# Fitting a nanobody to RNA-free ribonuclease P

Charged side chains are comfortable in water, so a binder that covers them must offer something in return. That is the problem at this site on bacterial RNA-free ribonuclease P, a mostly helical surface where acids and arginines mingle with nonpolar residues.

Target sequence: MNSTKPQPVVLDTSVFSNPAVAEAFGPDAATALDVFVDLARQVDNRATFYMPPSVFAELQTFVDRDRLPSDFQFVLCLKAPTRDEITVPGNYLYELIDDIRTRVDRGLRVAEKAVREVKPSSVEKTITRLRDRYREALRTGLLDSTEDLDVILLAHELGAAVCSADTGLMRWAERIGLRLIEPRALRGILERLSDDNRASNA

Starting nanobody: QVQLVETGGGLVQAGGSLRLSCATSGFTFSRYAMGWYRQAPGKERELVASIFTSGYTRYADSVKGRFTISRDNAKNTISLEMNSLKPDDTAVYYCNILGARGGGLDNWGQGTQVTVSS

The predicted pose of the binder on its target:
């Protein structure tokens, strides 16, 4: 029995752009992507890598289009989730609503504090501080962008693992039962798969 | 273990040329992308040239058009041909696997000194 179907893996931008994680592949996002493509080509029979186009567009803010590896389309499949036809566990919506309510409540507390602290001579400074703190309160949560949602939905659709350095995204993926790959382990996994291919061909 | 031995450095006048070589052992050379790094006094080590297993190359903007990296998988070596050298190229040059912590060890050779006089 041969069960060596390529395993699907969905990536986000943090694998290449987060300095703490990308160091395994290179000192900057462009180099990290190059090294990833170089390794992934060697194991395309063992793993298939996906990225939503919305997430790839985000990656292009870190890596100029002209500096993309010429081979990346052979190893990194750009695929959007089928948003209108995806079935998700009901608990997913419950968690999303709870997260939103928590963020809104934190935003209200920030606004209340600004009102208590405002002085007639400092209104503009108070407004600036309010805006900054409010934005921060709305960012604090498990899932904070539609791009992150695309990663989760695509991984669910494909039965894929998720690999990301974004702790909120990974926490969400875990709660809904998706498989996780630690991004710091990704290079070692690719190297092991490459070694297995060489041993099988010997 | 992983060993990296850089050679070919020296003193050269601005506008001159040098060819560096790196002999490697202790790992499967043909699996890995390789790079040349340099470190000037008081500065952080920086990647200046890369060569991938496909033969594809990349260069830092500061050396593009002047430096050429190459590899020989049969001899487990990489080379850096440096032309039109400038005083700003003065540094100790090192070779290593790209992404030193991910695929290789955090293990550097002694490097080779390149000094470019004006």
């Amino acid at each position: 029995m041969n069960s060596t179907k390529p395993q699907p893996v969905v990536l986000d931008t943090s694998v290449f752009s987060n300095p703490a994680v990308a160091e395994a592949f290179g000192p900057d996002a462009a180099t990290a992507l190059d090294v990833f493509v170089d390794l992934a080509r060697q194991v395309d029979n063992r793993a298939t890598f996906y990225m939503p186009p919305s997430v790839f567009a985000e990656l292009q803010t870190f890596v100029d289009r002209d500096r993309l590896p010429s081979d990346f389309q052979f190893v990194l499949c750009l695929k959007a989730p089928t948003r209108d036809e995806i079935t998700v566990p009901g608990n997913y919506l419950y968690e999303l609503i709870d997260d939103i309510r928590t963020r809104v409540d934190r935003g209200l507390r920030v606004a209340e504090k600004a009102v208590r602290e405002v002085k007639p001579s400092s209104v503009e400074k108070t407004i600036t501080r309010l805006r900054d703190r409010y934005r921060e309160a709305l960012r604090t949560g498990l899932l904070d962008s539609t791009e992150d949602l695309d990663v989760i939905l695509l991984a669910h659709e494909l039965g894929a693992a998720v690999c990301s350095a974004d702790t909120g995204l990974m926490r969400w993926a875990e709660r809904i039962g998706l498989r996780l790959i630690e991004p710091r382990a990704l290079r070692g996994i690719l190297e092991r798969l490459s070694d297995d291919n060489r041993a099988s061909n010997a | 273990q992983v060993q990296l031995v850089e050679t070919g450095g020296g003193l050269v006048q601005a506008g001159g040329s040098l060819r560096l070589s790196c002999a490697t052992s202790g790992f499967t050379f043909s699996r890995y992308a390789m790079g040349w790094y340099r470190q000037a006094p008081g500065k952080e080590r920086e990647l200046v040239a890369s060569i991938f297993t496909s033969g594809y190359t990349r260069y830092a903007d500061s050396v593009k058009g002047r430096f050429t990296i190459s590899r020989d998988n049969a001899k487990n070596t990489i080379s850096l041909e440096m032309n039109s050298l400038k005083p700003d190229d003065t540094a100790v040059y090192y070779c290593n696997i790209l992404g030193a912590r991910g695929g290789g060890l955090d293990n550097w050779g002694q490097g080779t000194q390149v000094t470019v006089s004006s």

All structures and outcomes here come from computer predictions, with nothing measured. Numbering runs sequentially along each chain, without an antibody scheme. Every change is made in the binder, and each mutant is built from and compared with the best design so far, the incumbent.

## 1. G99→T/A100→N

Q: In CDR3, the G99 backbone hydrogen-bonds to target R187, while A100 has no steady contact. Would this mutant bind more weakly than the incumbent, or more strongly?

A: Far more weakly, the prediction says. No reliable pose emerges. The loop may need glycine's flexibility, though the two changes cannot be separated.

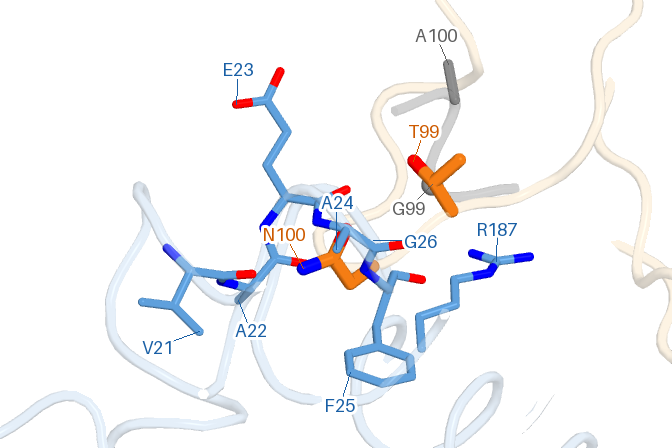
G99→T/A100→N laid onto the incumbent's pose, with old side chains gray, new ones orange, and target V21, A22, E23, A24, F25, G26 and R187 blue. Throughout, dashed lines are the polar contacts of just the one model drawn; a bond that most other predictions lack is treated as absent in the text.

## 2. T53→N

Q: T53 in CDR2 rests against target D38, hydrogen-bonding to it through both backbone and side chain. Which direction does predicted binding move with asparagine?

A: Sharply downward. The binder's placement becomes uncertain. Asparagine is also polar, but probably cannot reproduce the geometry of threonine's hydroxyl.

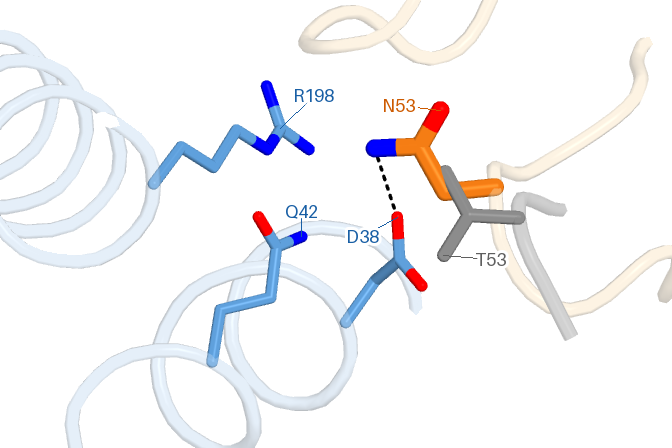
T53→N beside target D38, Q42 and R198.

## 3. Y32→F

Q: Y32 in CDR1 lies against target E191. Is modelled binding lower or higher after Y32→F?

A: Lower, and the pose is unsettled. Only a hydroxyl is removed, which suggests that the acidic neighbour prefers a ring with a polar edge.

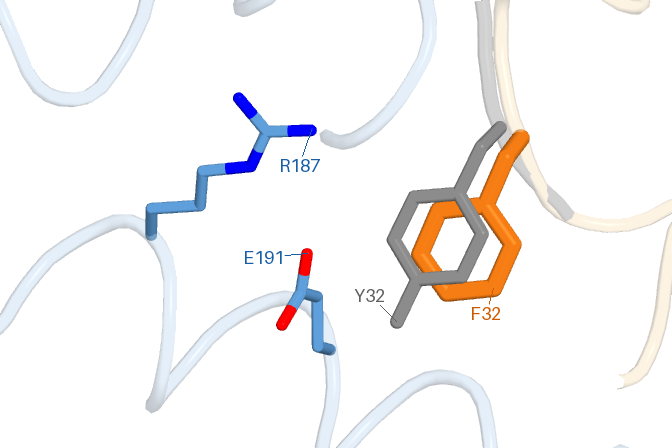
Y32→F beside target R187 and E191.

## 4. R31→K/Y56→F

Q: R31 in CDR1 makes a backbone hydrogen bond to target Q42 and a salt bridge with D195, and touches the like-charged R198. Y56 in CDR2 has no steady contact. Would this mutant bind more weakly or more strongly?

A: More strongly, by prediction, and it becomes the incumbent. K31 keeps the same partners and F56 still lacks any. In CDR3, A100 gains a backbone-to-backbone hydrogen bond with target E23, while G99 loses its bond to target R187. These contacts do not clearly explain the gain.

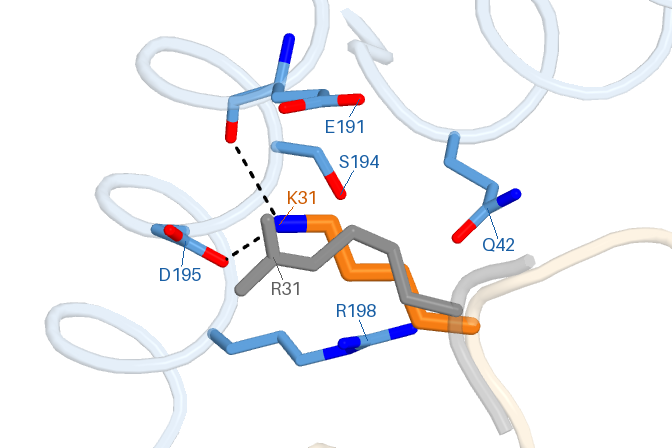
R31→K beside target Q42, E191, S194, D195 and R198.

## 5. T53→V

Q: T53 now hydrogen-bonds to target R41 as well as D38. Which direction does computed binding move with valine?

A: Steeply downward, with no dependable pose. Valine has nearly threonine's shape but a methyl in place of the hydroxyl, so lost hydrogen bonding is the likely cause.

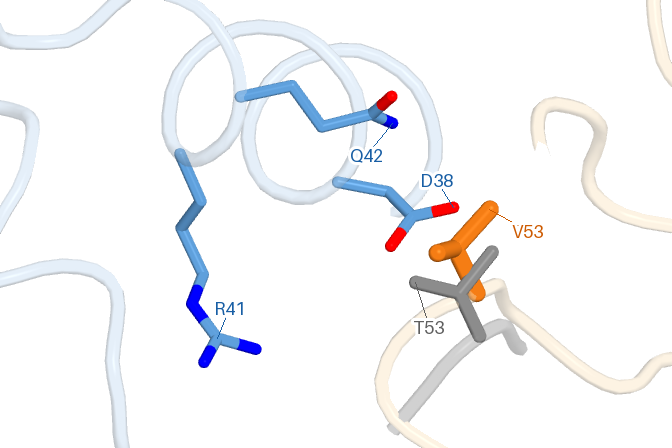
T53→V beside target D38, R41 and Q42.

## 6. F52→P/R58→V

Q: In CDR2, F52 covers target D34, V35 and D38. Binder R58 touches target D34 and R67, forming a salt bridge with the former and a hydrogen bond to the latter's backbone. Is predicted binding lower or higher after these changes?

A: Much lower. The complex has no convincing arrangement. Proline may distort the backbone, and valine cannot form a salt bridge; either could be responsible.

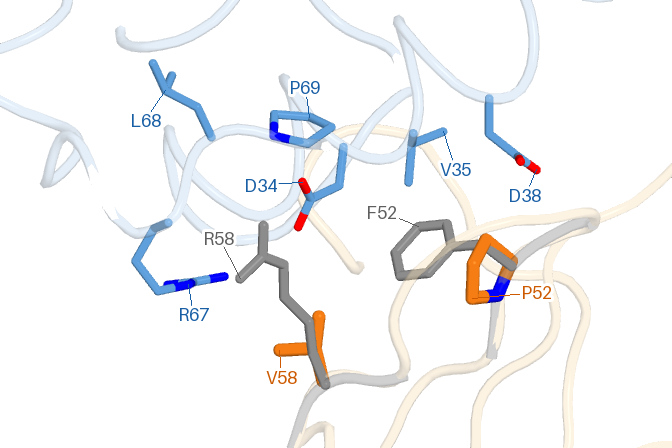
F52→P/R58→V laid onto the incumbent's pose, near target D34, V35, D38 and R67.

## 7. K31→R/R101→P

Q: K31 meets target Q42, D195 and R198, while R101 in CDR3 has no lasting partner. Would this mutant bind more weakly or more strongly?

A: More strongly, in the model, so both changes carry forward. R31 retains the bonds to Q42 and D195 but no longer presses against R198. P101 settles against target R187, and binder A100 gains a backbone-to-backbone bond with target A24. Proline may steady the loop, although its effect is not isolated.

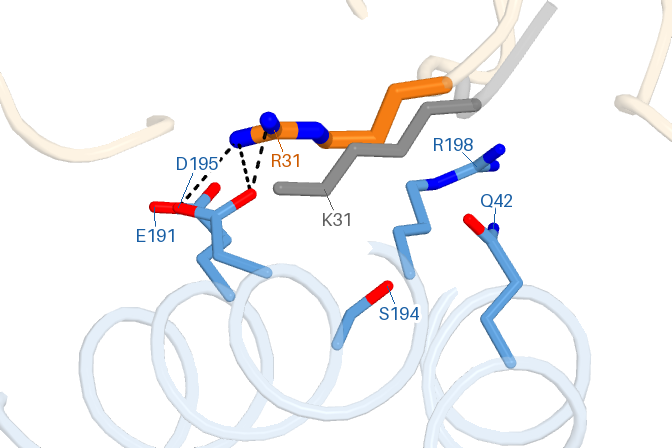
K31→R beside target Q42, E191, S194, D195 and R198.

## 8. P101→R/D106→S

Q: P101 leans on target R187, and D106, also in CDR3, makes no steady contact. Which direction does predicted binding move with these changes?

A: Far downward. R101 only grazes target E23, and S106 finds no regular partner. This fits a useful role for proline, but losing the aspartate could also matter.

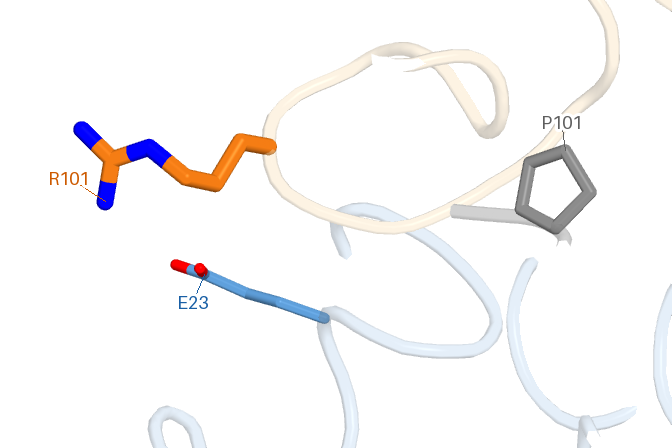
P101→R near target E23, with the old binder laid onto the new pose.

## 9. F52→L

Q: F52 sits over target D34, V35 and D38. Is computed binding lower or higher with leucine?

A: Higher, making this mutant the incumbent. L52 keeps D34 and D38 and trades V35 for target P69. Binder F56 gains contact with target D34, L68 and P69. Meanwhile, R58 stops packing against target R67, and A100 loses its bond to target E23. The smaller side chain probably lets F56 settle closer.

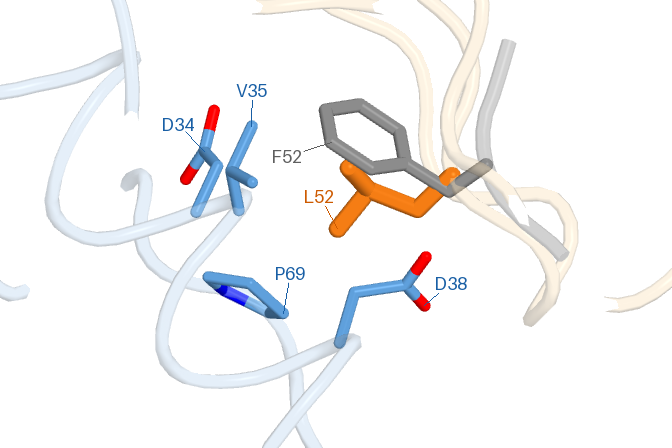
F52→L beside target D34, V35, D38 and P69.

## 10. R31→Y/L52→Y

Q: R31 bonds to target Q42 and D195, and L52 touches target D34, D38 and P69. Would this mutant bind more weakly or more strongly?

A: Far more weakly, as modelled. Y31 lies against target R198 without either bond. Y52 touches D34 and D38 and hydrogen-bonds to D34, but leaves P69. Binder F56 loses target D34 and L68, and binder R58 loses target A30. The missing salt bridge and renewed bulk at 52 may both contribute.

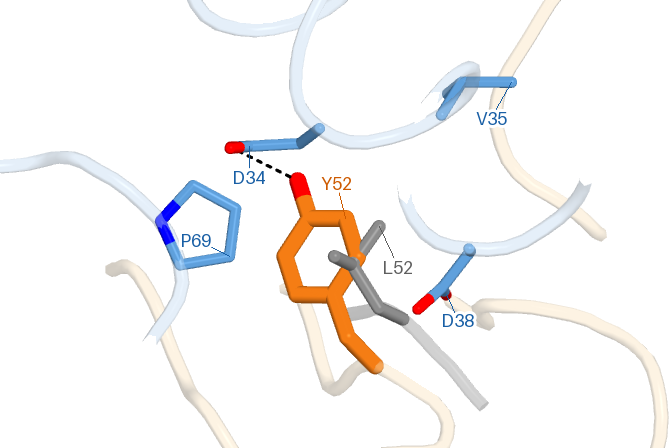
L52→Y beside target D34, V35, D38 and P69.

## 11. T53→Y

Q: T53 hydrogen-bonds to target D38 and R41. Which direction does expected binding move with tyrosine?

A: Sharply downward, leaving the pose in doubt. Tyrosine has a hydroxyl, but its ring probably holds that group too far out to replace threonine's.

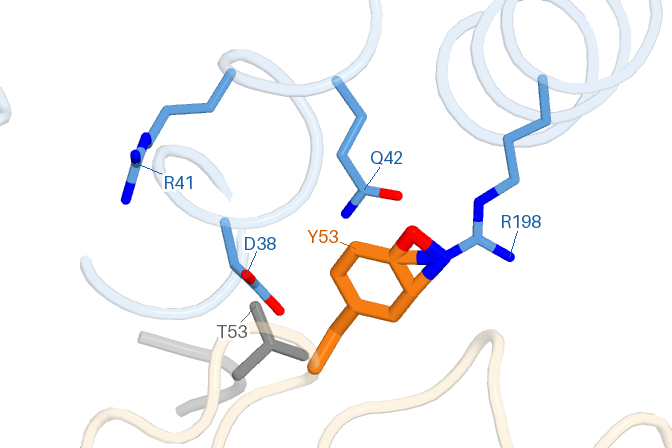
T53→Y beside target D38, R41, Q42 and R198.

## 12. A100→H

Q: A100 touches target A24, and their backbones share a hydrogen bond. Is predicted binding lower or higher with histidine?

A: Neither; it is essentially the same, and the incumbent stays. H100 preserves these contacts and also reaches target E23. A backbone bond plausibly depends little on this side chain.

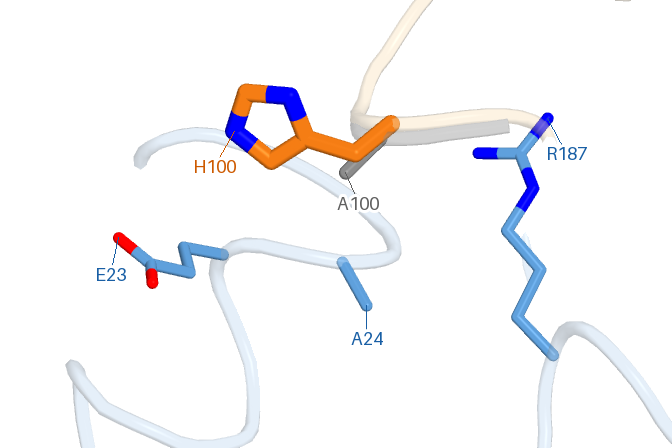
A100→H beside target E23, A24 and R187.

## 13. F56→V/R58→M

Q: F56 nestles among target D34, R67, L68 and P69. Binder R58 touches target A30, pairs with D34 and bonds to the R67 backbone. Would this mutant bind more weakly or more strongly?

A: Much more weakly, by computation, with no trustworthy placement. Valine lacks the ring's reach and methionine lacks arginine's charge, so either loss could explain it.

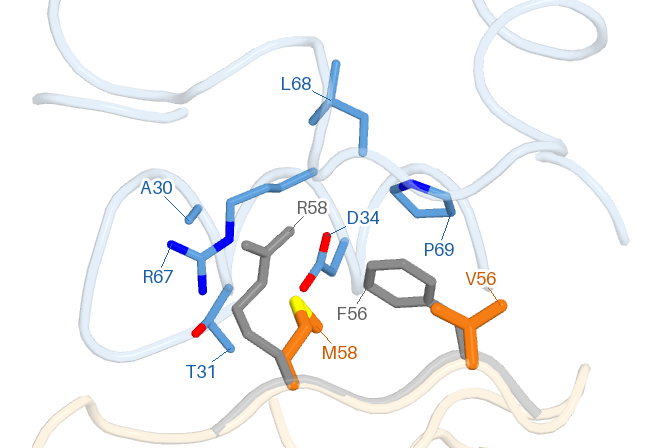
F56→V/R58→M laid onto the incumbent's pose, near target A30, D34, R67, L68 and P69.

## 14. L52→N/R58→K

Q: L52 contacts target D34, D38 and P69, while R58 engages target A30, D34 and R67. Which direction does modelled binding move with these changes?

A: Steeply downward. No clear binding arrangement appears. Asparagine may be too polar to replace leucine, or lysine may miss arginine's hydrogen-bond geometry despite keeping the charge.

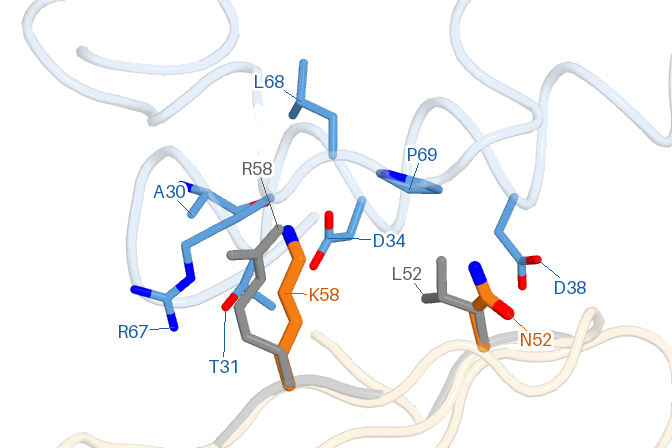
L52→N/R58→K laid onto the incumbent's pose, near target A30, D34, D38, R67 and P69.

## 15. L52→M/A100→V

Q: L52 rests on target D34, D38 and P69, and A100 on target A24. Is predicted binding lower or higher after these changes?

A: Neither; it is roughly equal, so the incumbent remains. M52 touches target D34, V35 and D38, and V100 keeps both the packing and the backbone bond with A24. These modest nonpolar replacements appear to fit.

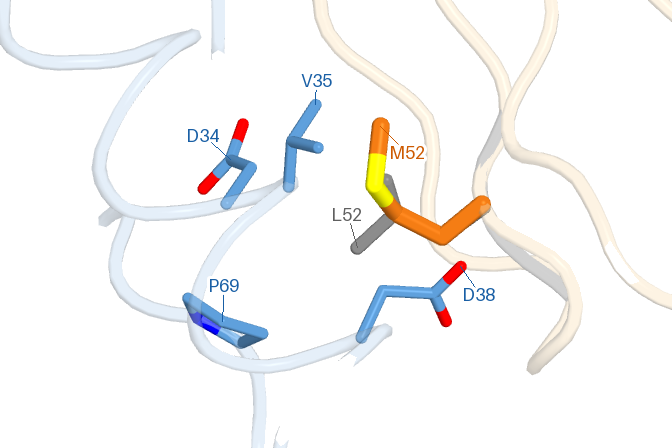
L52→M beside target D34, V35, D38 and P69.

## What this target wants

The best design carries F52→L/Y56→F/R101→P, with position 31 back at arginine. It has a confidently modelled interface and is predicted to bind far better than the start.

Final sequence: QVQLVETGGGLVQAGGSLRLSCATSGFTFSRYAMGWYRQAPGKERELVASILTSGFTRYADSVKGRFTISRDNAKNTISLEMNSLKPDDTAVYYCNILGAPGGGLDNWGQGTQVTVSS

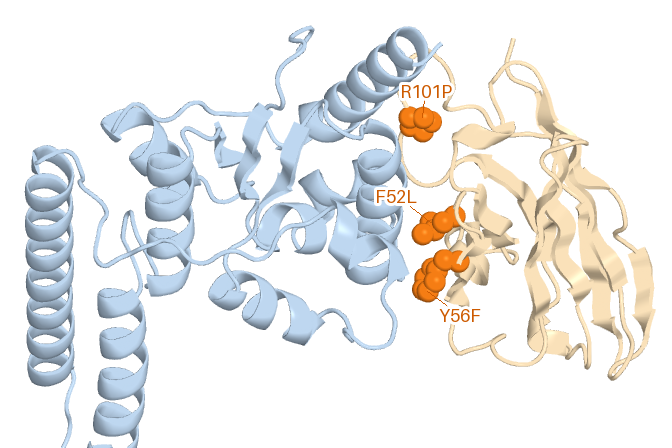
The final complex, with the target pale blue, the binder pale orange, and the side chains from F52→L/Y56→F/R101→P as orange spheres.

The predictions favor an interface centred on CDR2. The clearest preference is threonine at 53, offering a short-reach hydroxyl to target D38 and R41; asparagine, valine and tyrosine all fare badly. Position 52 suits leucine, or apparently methionine, with F56 lying against the target's R67–P69 loop. Binder R58 pairs with target D34 and seems worth keeping, though it is never changed alone.

In CDR1, the predictions favor a positive residue at 31 facing target D195, and tyrosine over phenylalanine at 32. In CDR3, they favor designs with proline at 101 against target R187. Position 100 bonds through its backbone and accommodates alanine, histidine or valine.

They argue against removing the hydroxyls at 32 and 53. Less certainly, because those changes come in pairs, they discourage replacing G99, shrinking F56, or putting proline, asparagine or tyrosine at 52.